Biochemist: The target is a bacterial glutamyl-tRNA amidotransferase: MSLKQQITEDMKTAMRAKDGARLGAIRLLLAAIKQREVDERIEVSDTDVIAVIEKMIKQRRDSITQYEAAARQELADAEKFEISVLQAYMPQPMSEAEVAAAIADAIASSGAKSPQEMGKVIALLKPQLAGRADMGKVSALVKAQLSK

The starting design is a 76-residue minibinder: DDRRRLLRHRVARIERSIYRLRARVEFFQARRERARARGRPDPEADRAIEAHRRRLVKLLPEAKELRRLAQRLLDQ

Predicted structure:
């Protein structure tokens, strides 16, 4: 079952449970997914959904900063709750050892031998590492491995 | 439909305002930090940050509610 399908089923569950706060958070997520599908003329992959969730979490962290600075803790707490709902769809973070193994496997699978071929290594890594690893650090490690 | 289109337009307007307010807060925060590094107060920056934050705290929940309403129209 795709991540989008899981989120859709969770919306239905929240509706049946009459869990308004959770339903509201899931509806905002589905709206953001739909907007991306329309804007890019695609059907989202799980990687796309994870990217949408990461952006939404970042936006909510900024809102929390503003609300707490203005002594509006109740609004900050509502945003924190929404982050906890969104976080449940994020994959478990990969350990440094798991990231290193994935990089080695991707380099071997791609046949890449130089930094100029980094793009095909990153393309293989993105689906499995998105949301689980810092892709800036991953790119640096790939480049280092491919350098003479 | 026209209702969904109107809501998206309203959300875009509010989000542009939020973007500008955030930029103004960042500008005055940076100015205040430079003054603090020299051991000086910056009461104009303090007042501006406070005023822009009051606006942000009002607009942020409005934008969220409009996005929720837009999603409800999709569900119908």
């Amino acid at each position: 079952m795709s991540l989008k399908q899981q989120i859709t089923e969770d919306m239905k569950t929240a509706m049946r449970a009459k869990d308004g706060a959770r339903l509201g958070a899931i509806r905002l997520l589905l709206a953001a997914i739909k907007q991306r599908e329309v804007d890019e003329r695609i059907e989202v992959s799980d990687t796309d959904v994870i990217a949408v969730i990461e952006k939404m979490i970042k936006q909510r962290r900024d809102s929390i900063t503003q609300y707490e600075a203005a002594a509006r803790q109740e609004l900050a707490d509502a945003e924190k709750f929404e982050i906890s709902v969104l976080q449940a769809y994020m994959p478990q973070p990969m350990s440094e050892a798991e990231v290193a193994a994935a990089i080695a496997d991707a380099i071997a699978s791609s046949g890449a031998k130089s930094p100029q071929e980094m793009g095909k290594v990153i393309a293989l890594l993105k689906p499995q590492l998105a949301g689980r690893a810092d892709m800036g650090k991953v790119s640096a490690l790939v480049k280092a491995q491919l350098s003479k | 439909d026209d209702r969904r289109r109107l809501l998206r337009h309203r959300v875009a307007r509010i989000e542009r305002s939020i973007y500008r307010l955030r930029a103004r807060v960042e500008f005055f925060q940076a100015r205040r930090e430079r003054a603090r590094a020299r051991g000086r107060p910056d009461p104009e920056a303090d007042r501006a940050i406070e005023a822009h934050r009051r606006r942000l705290v009002k607009l942020l929940p409005e934008a969220k509610e409009l996005r929720r309403l837009a999603q409800r129209l999709l569900d119908q």

How does it sit?

Structural biologist: Its second helix lies across the target's helices, running from Gln66 and Tyr67 past acidic Glu79 and Glu82 to Arg27. Its first helix contributes Arg22, which pairs with target Asp62. All structures and outcomes here are computed, with no experiment behind them.

Biochemist: The first step is Arg53Tyr. The binder's arginine hydrogen-bonds to target Gln66 and rests against Ala69.

Structural biologist: Predicted binding is sharply reduced, and no reliable pose emerges. A rigid ring probably cannot reproduce arginine's flexible, polar reach.

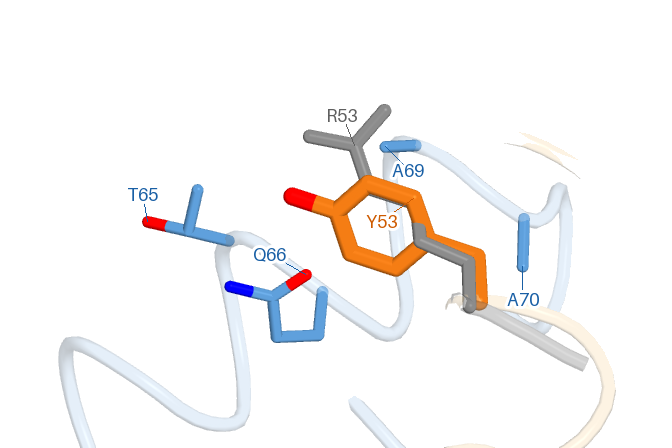
Arg53Tyr overlaid on the earlier pose near target Gln66 and Ala69, with the old side chain gray, the new orange and target residues blue. These views use one predicted model apiece and draw its polar contacts as dashes; some don't hold up in repeat predictions, and the text doesn't count them.

Biochemist: What about Leu56Asn, where the leucine leans on target Gln66?

Structural biologist: It scores far below the starting design, with no dependable placement. A short amide may cover the glutamine's carbon chain poorly.

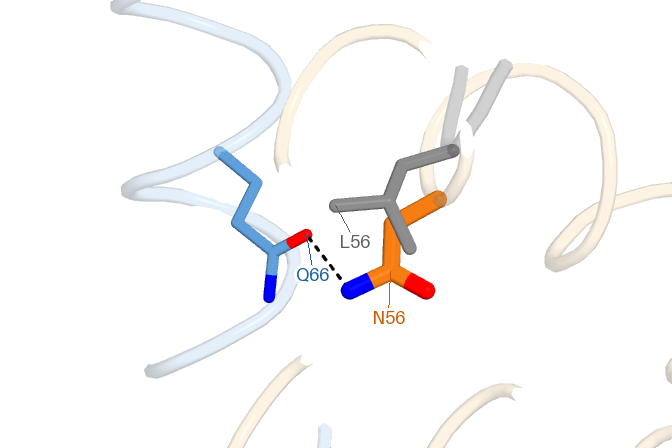
Leu56Asn beside target Gln66.

Biochemist: And Leu56Met, at that same contact?

Structural biologist: Predicted binding is essentially unchanged, so leucine stays. Methionine also meets Gln66, while other contacts come and go, suggesting that either greasy chain serves.

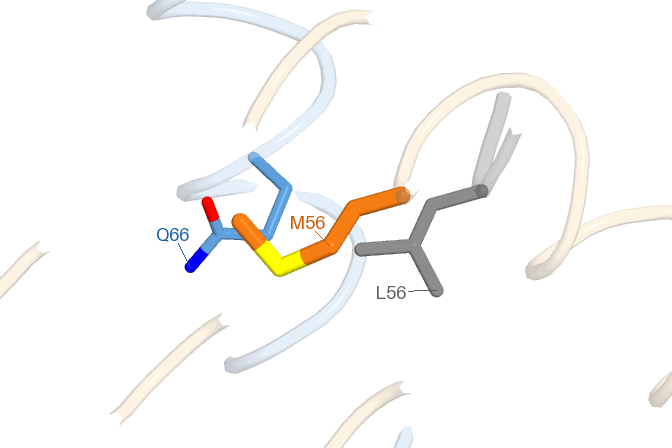
Leu56Met beside target Gln66.

Biochemist: Next is Arg8Met + Gln71Met. Arg8, in the first helix, grazes target Gln35; Gln71, in the second, lies against target Arg27 and Ala31.

Structural biologist: The pair is favored by the calculation and becomes the incumbent. Met8 still only grazes, but Met71 adds target Leu30, and binder Leu74 now meets target Lys34. Better nonpolar packing at 71 is plausible, though neither mutation is isolated.

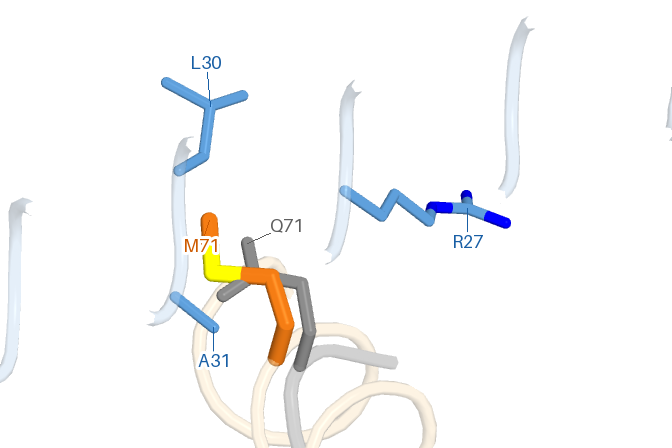
Gln71Met with target Arg27, Leu30 and Ala31.

Biochemist: Now Leu56Tyr + Leu60Gln + Lys64Phe. Leu56 touches target Gln66, Leu60 covers target Ser63 and Tyr67, and Lys64 contacts target Leu28 while forming salt bridges with Glu79 and Glu82.

Structural biologist: This is expected to reduce affinity greatly, and the pose becomes uncertain. Lost charge pairing, a polar residue against Tyr67 or added bulk could each contribute.

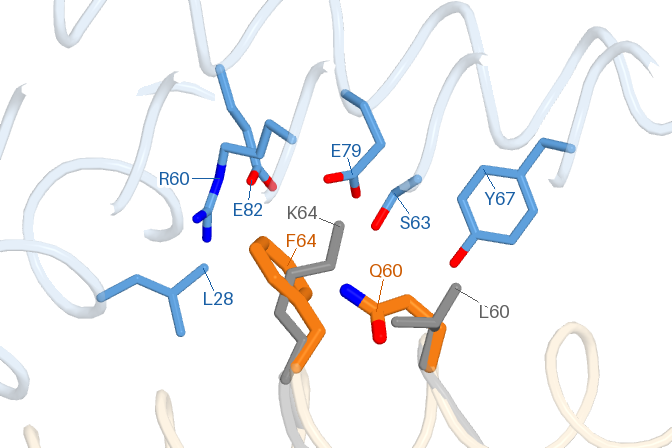
Leu60Gln and Lys64Phe on the earlier pose, near target Ser63, Tyr67, Glu79 and Glu82.

Biochemist: How about Arg3Glu + Ala70Ile + Asp75Glu? The first two positions have no steady target contact; Asp75 now only brushes target Met11 and Arg27.

Structural biologist: Predicted binding is improved, and all three carry forward. Glu75 settles against Met11 and forms a salt bridge with Arg27, presumably through its longer reach. Glu3 and Ile70 stay clear of the target, but could help indirectly.

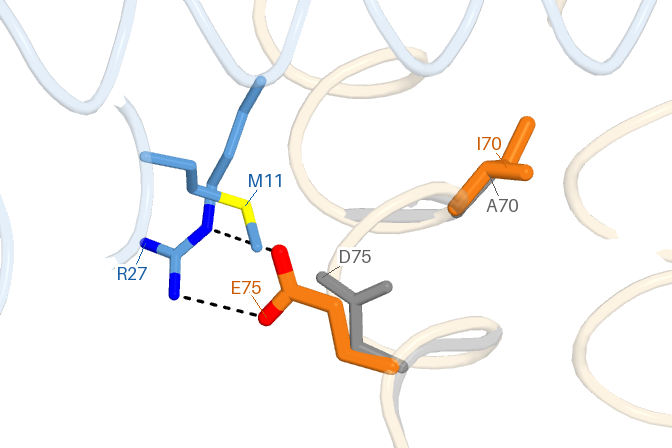
Asp75Glu and Ala70Ile, with target Met11 and Arg27.

Biochemist: His9Ala changes a first-helix residue with no lasting target contact. What happens?

Structural biologist: It scores about level with the incumbent and is not kept. Alanine makes no contact either, so the position seems to matter little.

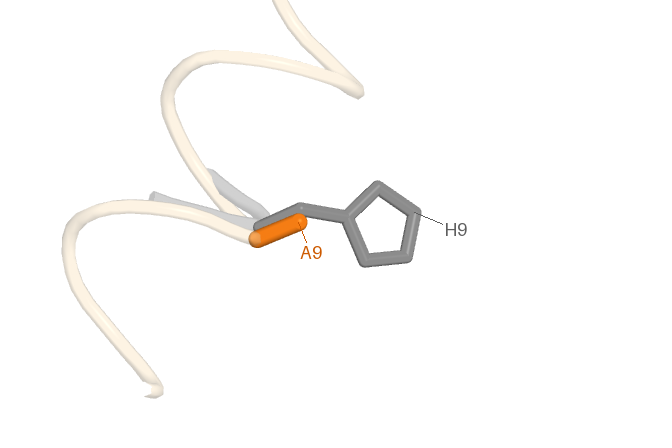
His9Ala, with no target residue close enough to draw.

Biochemist: What does Arg53Asn do to the binder's hold on target Gln66 and Ala69?

Structural biologist: The calculation disfavors it. Asparagine hardly reaches either, and binder Arg22 gains a hydrogen bond to Gln66 but loses its salt bridge to target Asp62. Polarity without length seems insufficient.

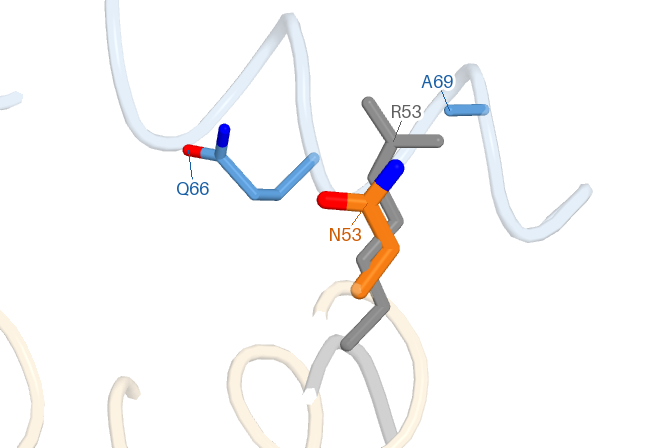
Arg53Asn with target Gln66 and Ala69.

Biochemist: Consider Val57Ala + Leu60Lys + Lys64Arg. Val57 sits against target Tyr67 and Arg72, Leu60 against Ser63 and Tyr67, and Lys64 against Leu28 and the two glutamates.

Structural biologist: That is predicted to diminish binding severely. The binder adopts another pose, in which none of the three holds a steady contact. Stripping nonpolar cover from Tyr67 may be responsible, so arginine at 64 cannot be judged separately.

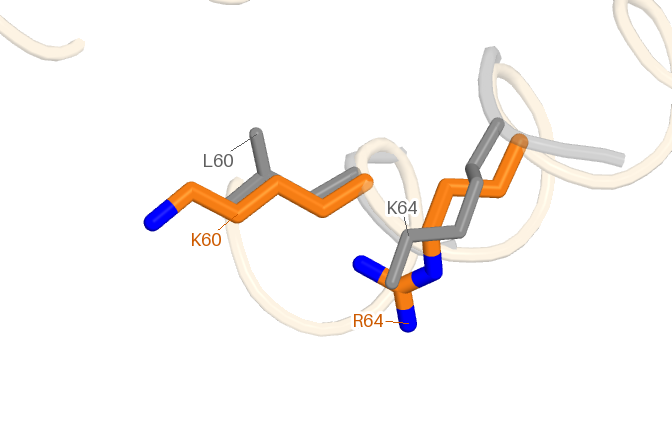
Leu60Lys and Lys64Arg, with the old binder overlaid on the new pose and no target residue close enough to draw.

Biochemist: Then Lys64Met + Arg67Val? Lys64 bridges the target's glutamates, while binder Arg67 skims target Leu28, Ala31 and Gln35.

Structural biologist: It scores far below the incumbent, without a trustworthy pose. Methionine cannot form salt bridges, a likely cost, although valine, a poor helix former, may share the blame.

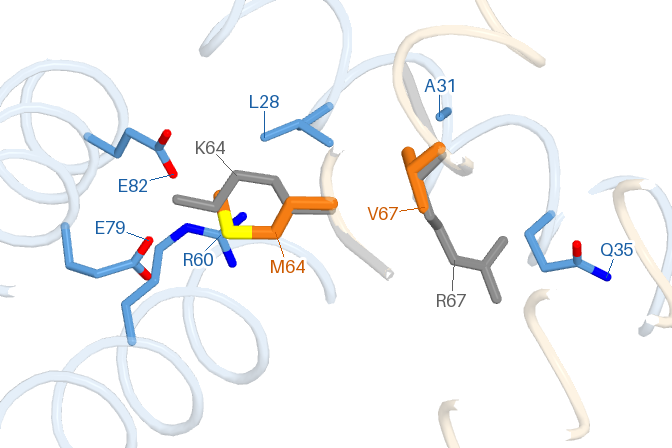
Lys64Met and Arg67Val on the earlier pose, near target Leu28, Gln35, Glu79 and Glu82.

Biochemist: Take Leu60Met + Pro61His + Glu75Gln. Leu60 covers target Ser63 and Tyr67, Pro61 brushes Tyr67, and Glu75 engages target Met11 and Arg27.

Structural biologist: The set is strongly disfavored by the calculation. Met60 keeps its neighbors and adds Gln66, and His61 still only brushes Tyr67. Gln75 loses both partners, and binder Lys64 packs less well. Neutralizing position 75 is one plausible cause.

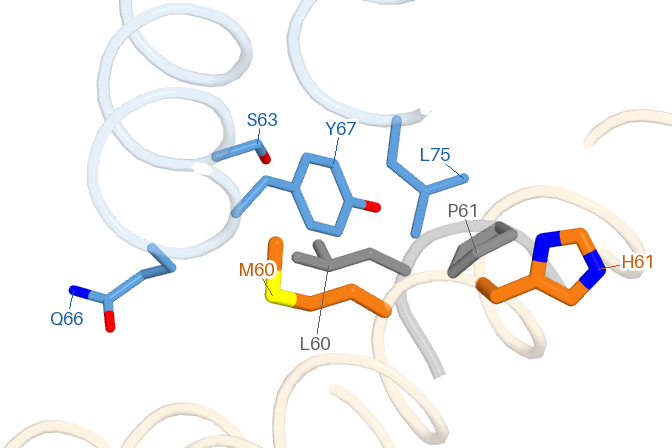
Leu60Met and Pro61His with target Ser63, Gln66, Tyr67 and Leu75.

Biochemist: And Arg22Gln + Arg53Lys + Met71Ile? Arg22 bonds with target Asp62 and Ser63, Arg53 with Gln66, and Met71 spans target Arg27, Leu30 and Ala31.

Structural biologist: Predicted binding is heavily reduced, and the model finds no convincing arrangement. Three contact points change together, so their costs cannot be separated.

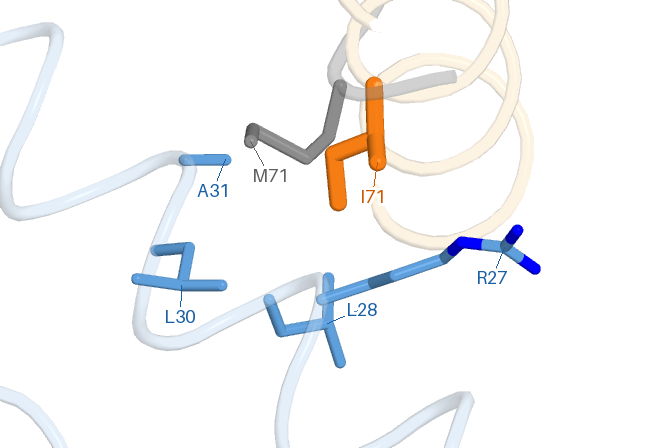
Met71Ile on the earlier pose, near target Arg27, Leu28, Leu30 and Ala31.

Biochemist: What of Leu60Ile alone, where leucine meets target Ser63 and Tyr67?

Structural biologist: It is expected to enhance affinity and becomes the incumbent. Isoleucine keeps only Tyr67; binder Arg22 gains a hydrogen bond to the backbone of target Gln59, while Lys64 loses packing against Glu82 but retains the salt bridge. The different branching may seat the helices better, though the contacts do not clearly explain the gain.

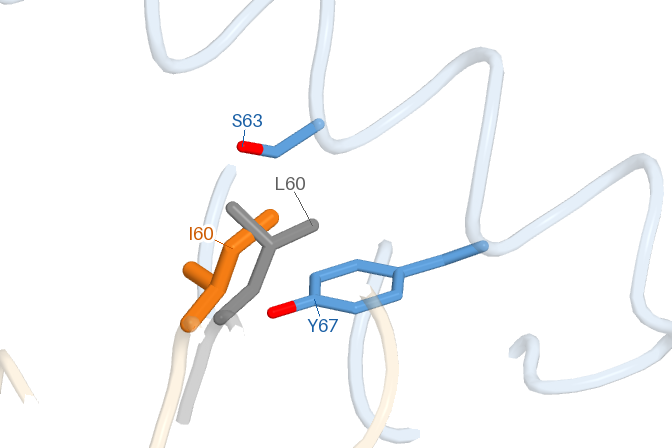
Leu60Ile with target Ser63 and Tyr67.

Biochemist: Next comes Arg68Gln + Met71Ser. Arg68 lies against target Gly24 and Leu28 and pairs with Glu82; Met71 covers the patch around target Leu30.

Structural biologist: This scores below the incumbent. Gln68 keeps the packing and hydrogen-bonds to Gly24's backbone, but lacks the salt bridge, while Ser71 merely grazes target Arg27. Lost charge and lost nonpolar surface may both matter.

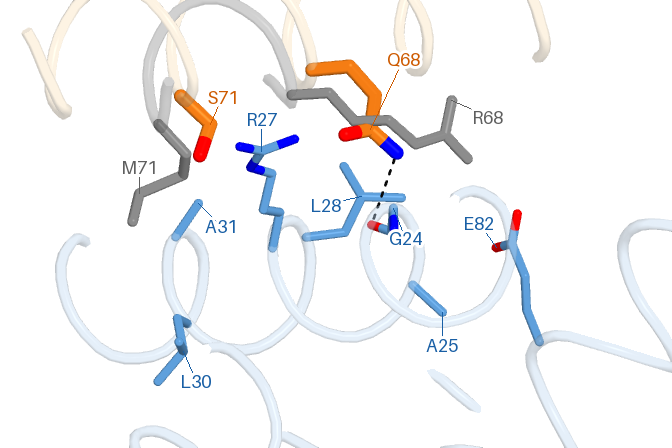
Arg68Gln and Met71Ser with target Gly24, Arg27, Leu28, Leu30, Ala31 and Glu82.

Biochemist: How does Arg22Tyr + Val57Ser fare? Arg22 ties together target Gln59, Asp62 and Ser63, and Val57 contacts target Tyr67 and Arg72.

Structural biologist: The pair is predicted to diminish binding greatly, leaving the pose unresolved. Tyrosine lacks the charge for Asp62, and serine offers Tyr67 little nonpolar surface; either could be costly.

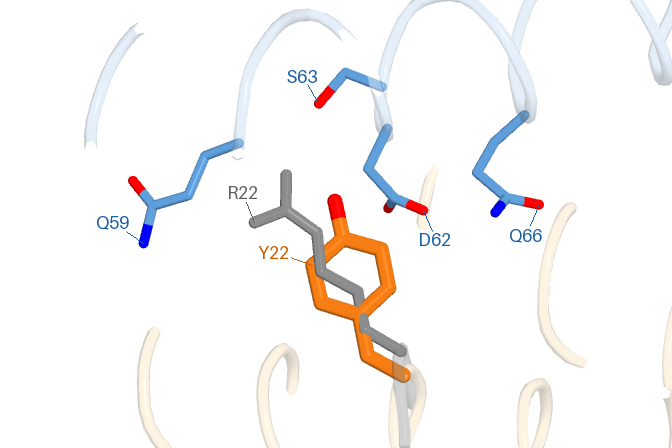
Arg22Tyr on the earlier pose, near target Gln59, Asp62, Ser63 and Gln66.

Biochemist: And Arg53Ser + Val57Ile + Glu75Ile? The old residues respectively contact target Gln66 and Ala69, Tyr67 and Arg72, and Met11 and Arg27.

Structural biologist: The calculation strongly disfavors them. Ile57 keeps its partners and adds target Ala70, but Ser53 loses steady contact and Ile75 retains only Met11. Binder Arg22 also loses its salt bridge. The missing polar links probably outweigh the extra packing.

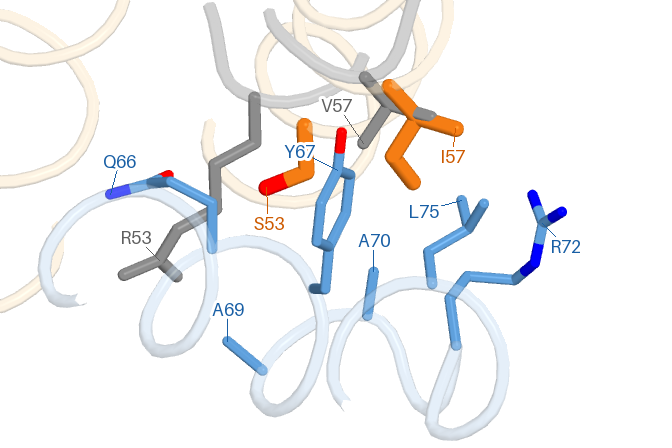
Arg53Ser and Val57Ile with target Gln66, Tyr67, Ala69, Ala70 and Arg72.

Biochemist: What about Lys64Ser + Arg68Lys? Both old residues touch target Leu28 and pair with Glu82; Lys64 also pairs with Glu79, close to the target's positive Arg60.

Structural biologist: Predicted binding is reduced. Ser64 scarcely reaches Leu28, and Lys68 rests on Gly24 and Leu28 without a salt bridge. Leaving the glutamates unpaired probably costs more than any relief from repulsion by Arg60.

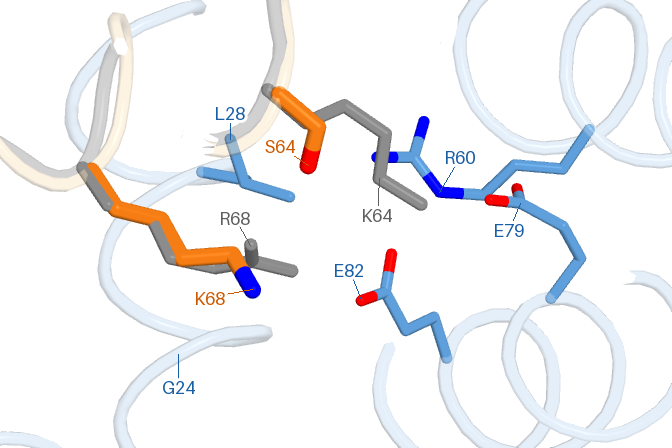
Lys64Ser and Arg68Lys with target Gly24, Leu28, Arg60, Glu79 and Glu82.

Biochemist: Which design comes out best overall?

Structural biologist: The one carrying Arg3Glu + Arg8Met + Leu60Ile + Ala70Ile + Gln71Met + Asp75Glu. It scores far above the start, with a confidently predicted interface: DDERRLLMHRVARIERSIYRLRARVEFFQARRERARARGRPDPEADRAIEAHRRRLVKLIPEAKELRRLIMRLLEQ

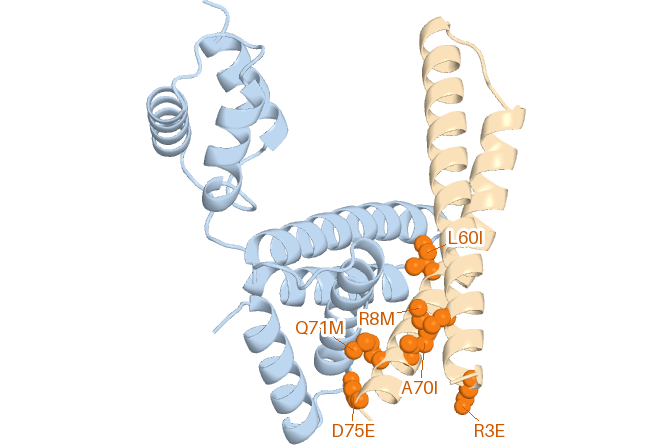
The final complex, target pale blue and binder pale orange, with side chains that differ from the start as orange spheres.

Biochemist: So what does this target want from a binder?

Structural biologist: The predictions favor nonpolar contacts along the second helix: leucine or methionine at 56 against target Gln66, Val57 and Ile60 against target Tyr67, and Met71 over target Leu30 and Ala31. They also favor long, charged side chains: Arg22 for target Asp62, Arg53 for target Gln66, Lys64 for target Glu79 and Glu82, Arg68 for that same Glu82, and Glu75 for target Arg27.

They disfavor asparagine at 56 and either tyrosine or asparagine at 53. Less certainly, because those mutations come in groups, they argue against shortening or neutralizing the other charged anchors, and against small or polar residues at 57, 60 and 71.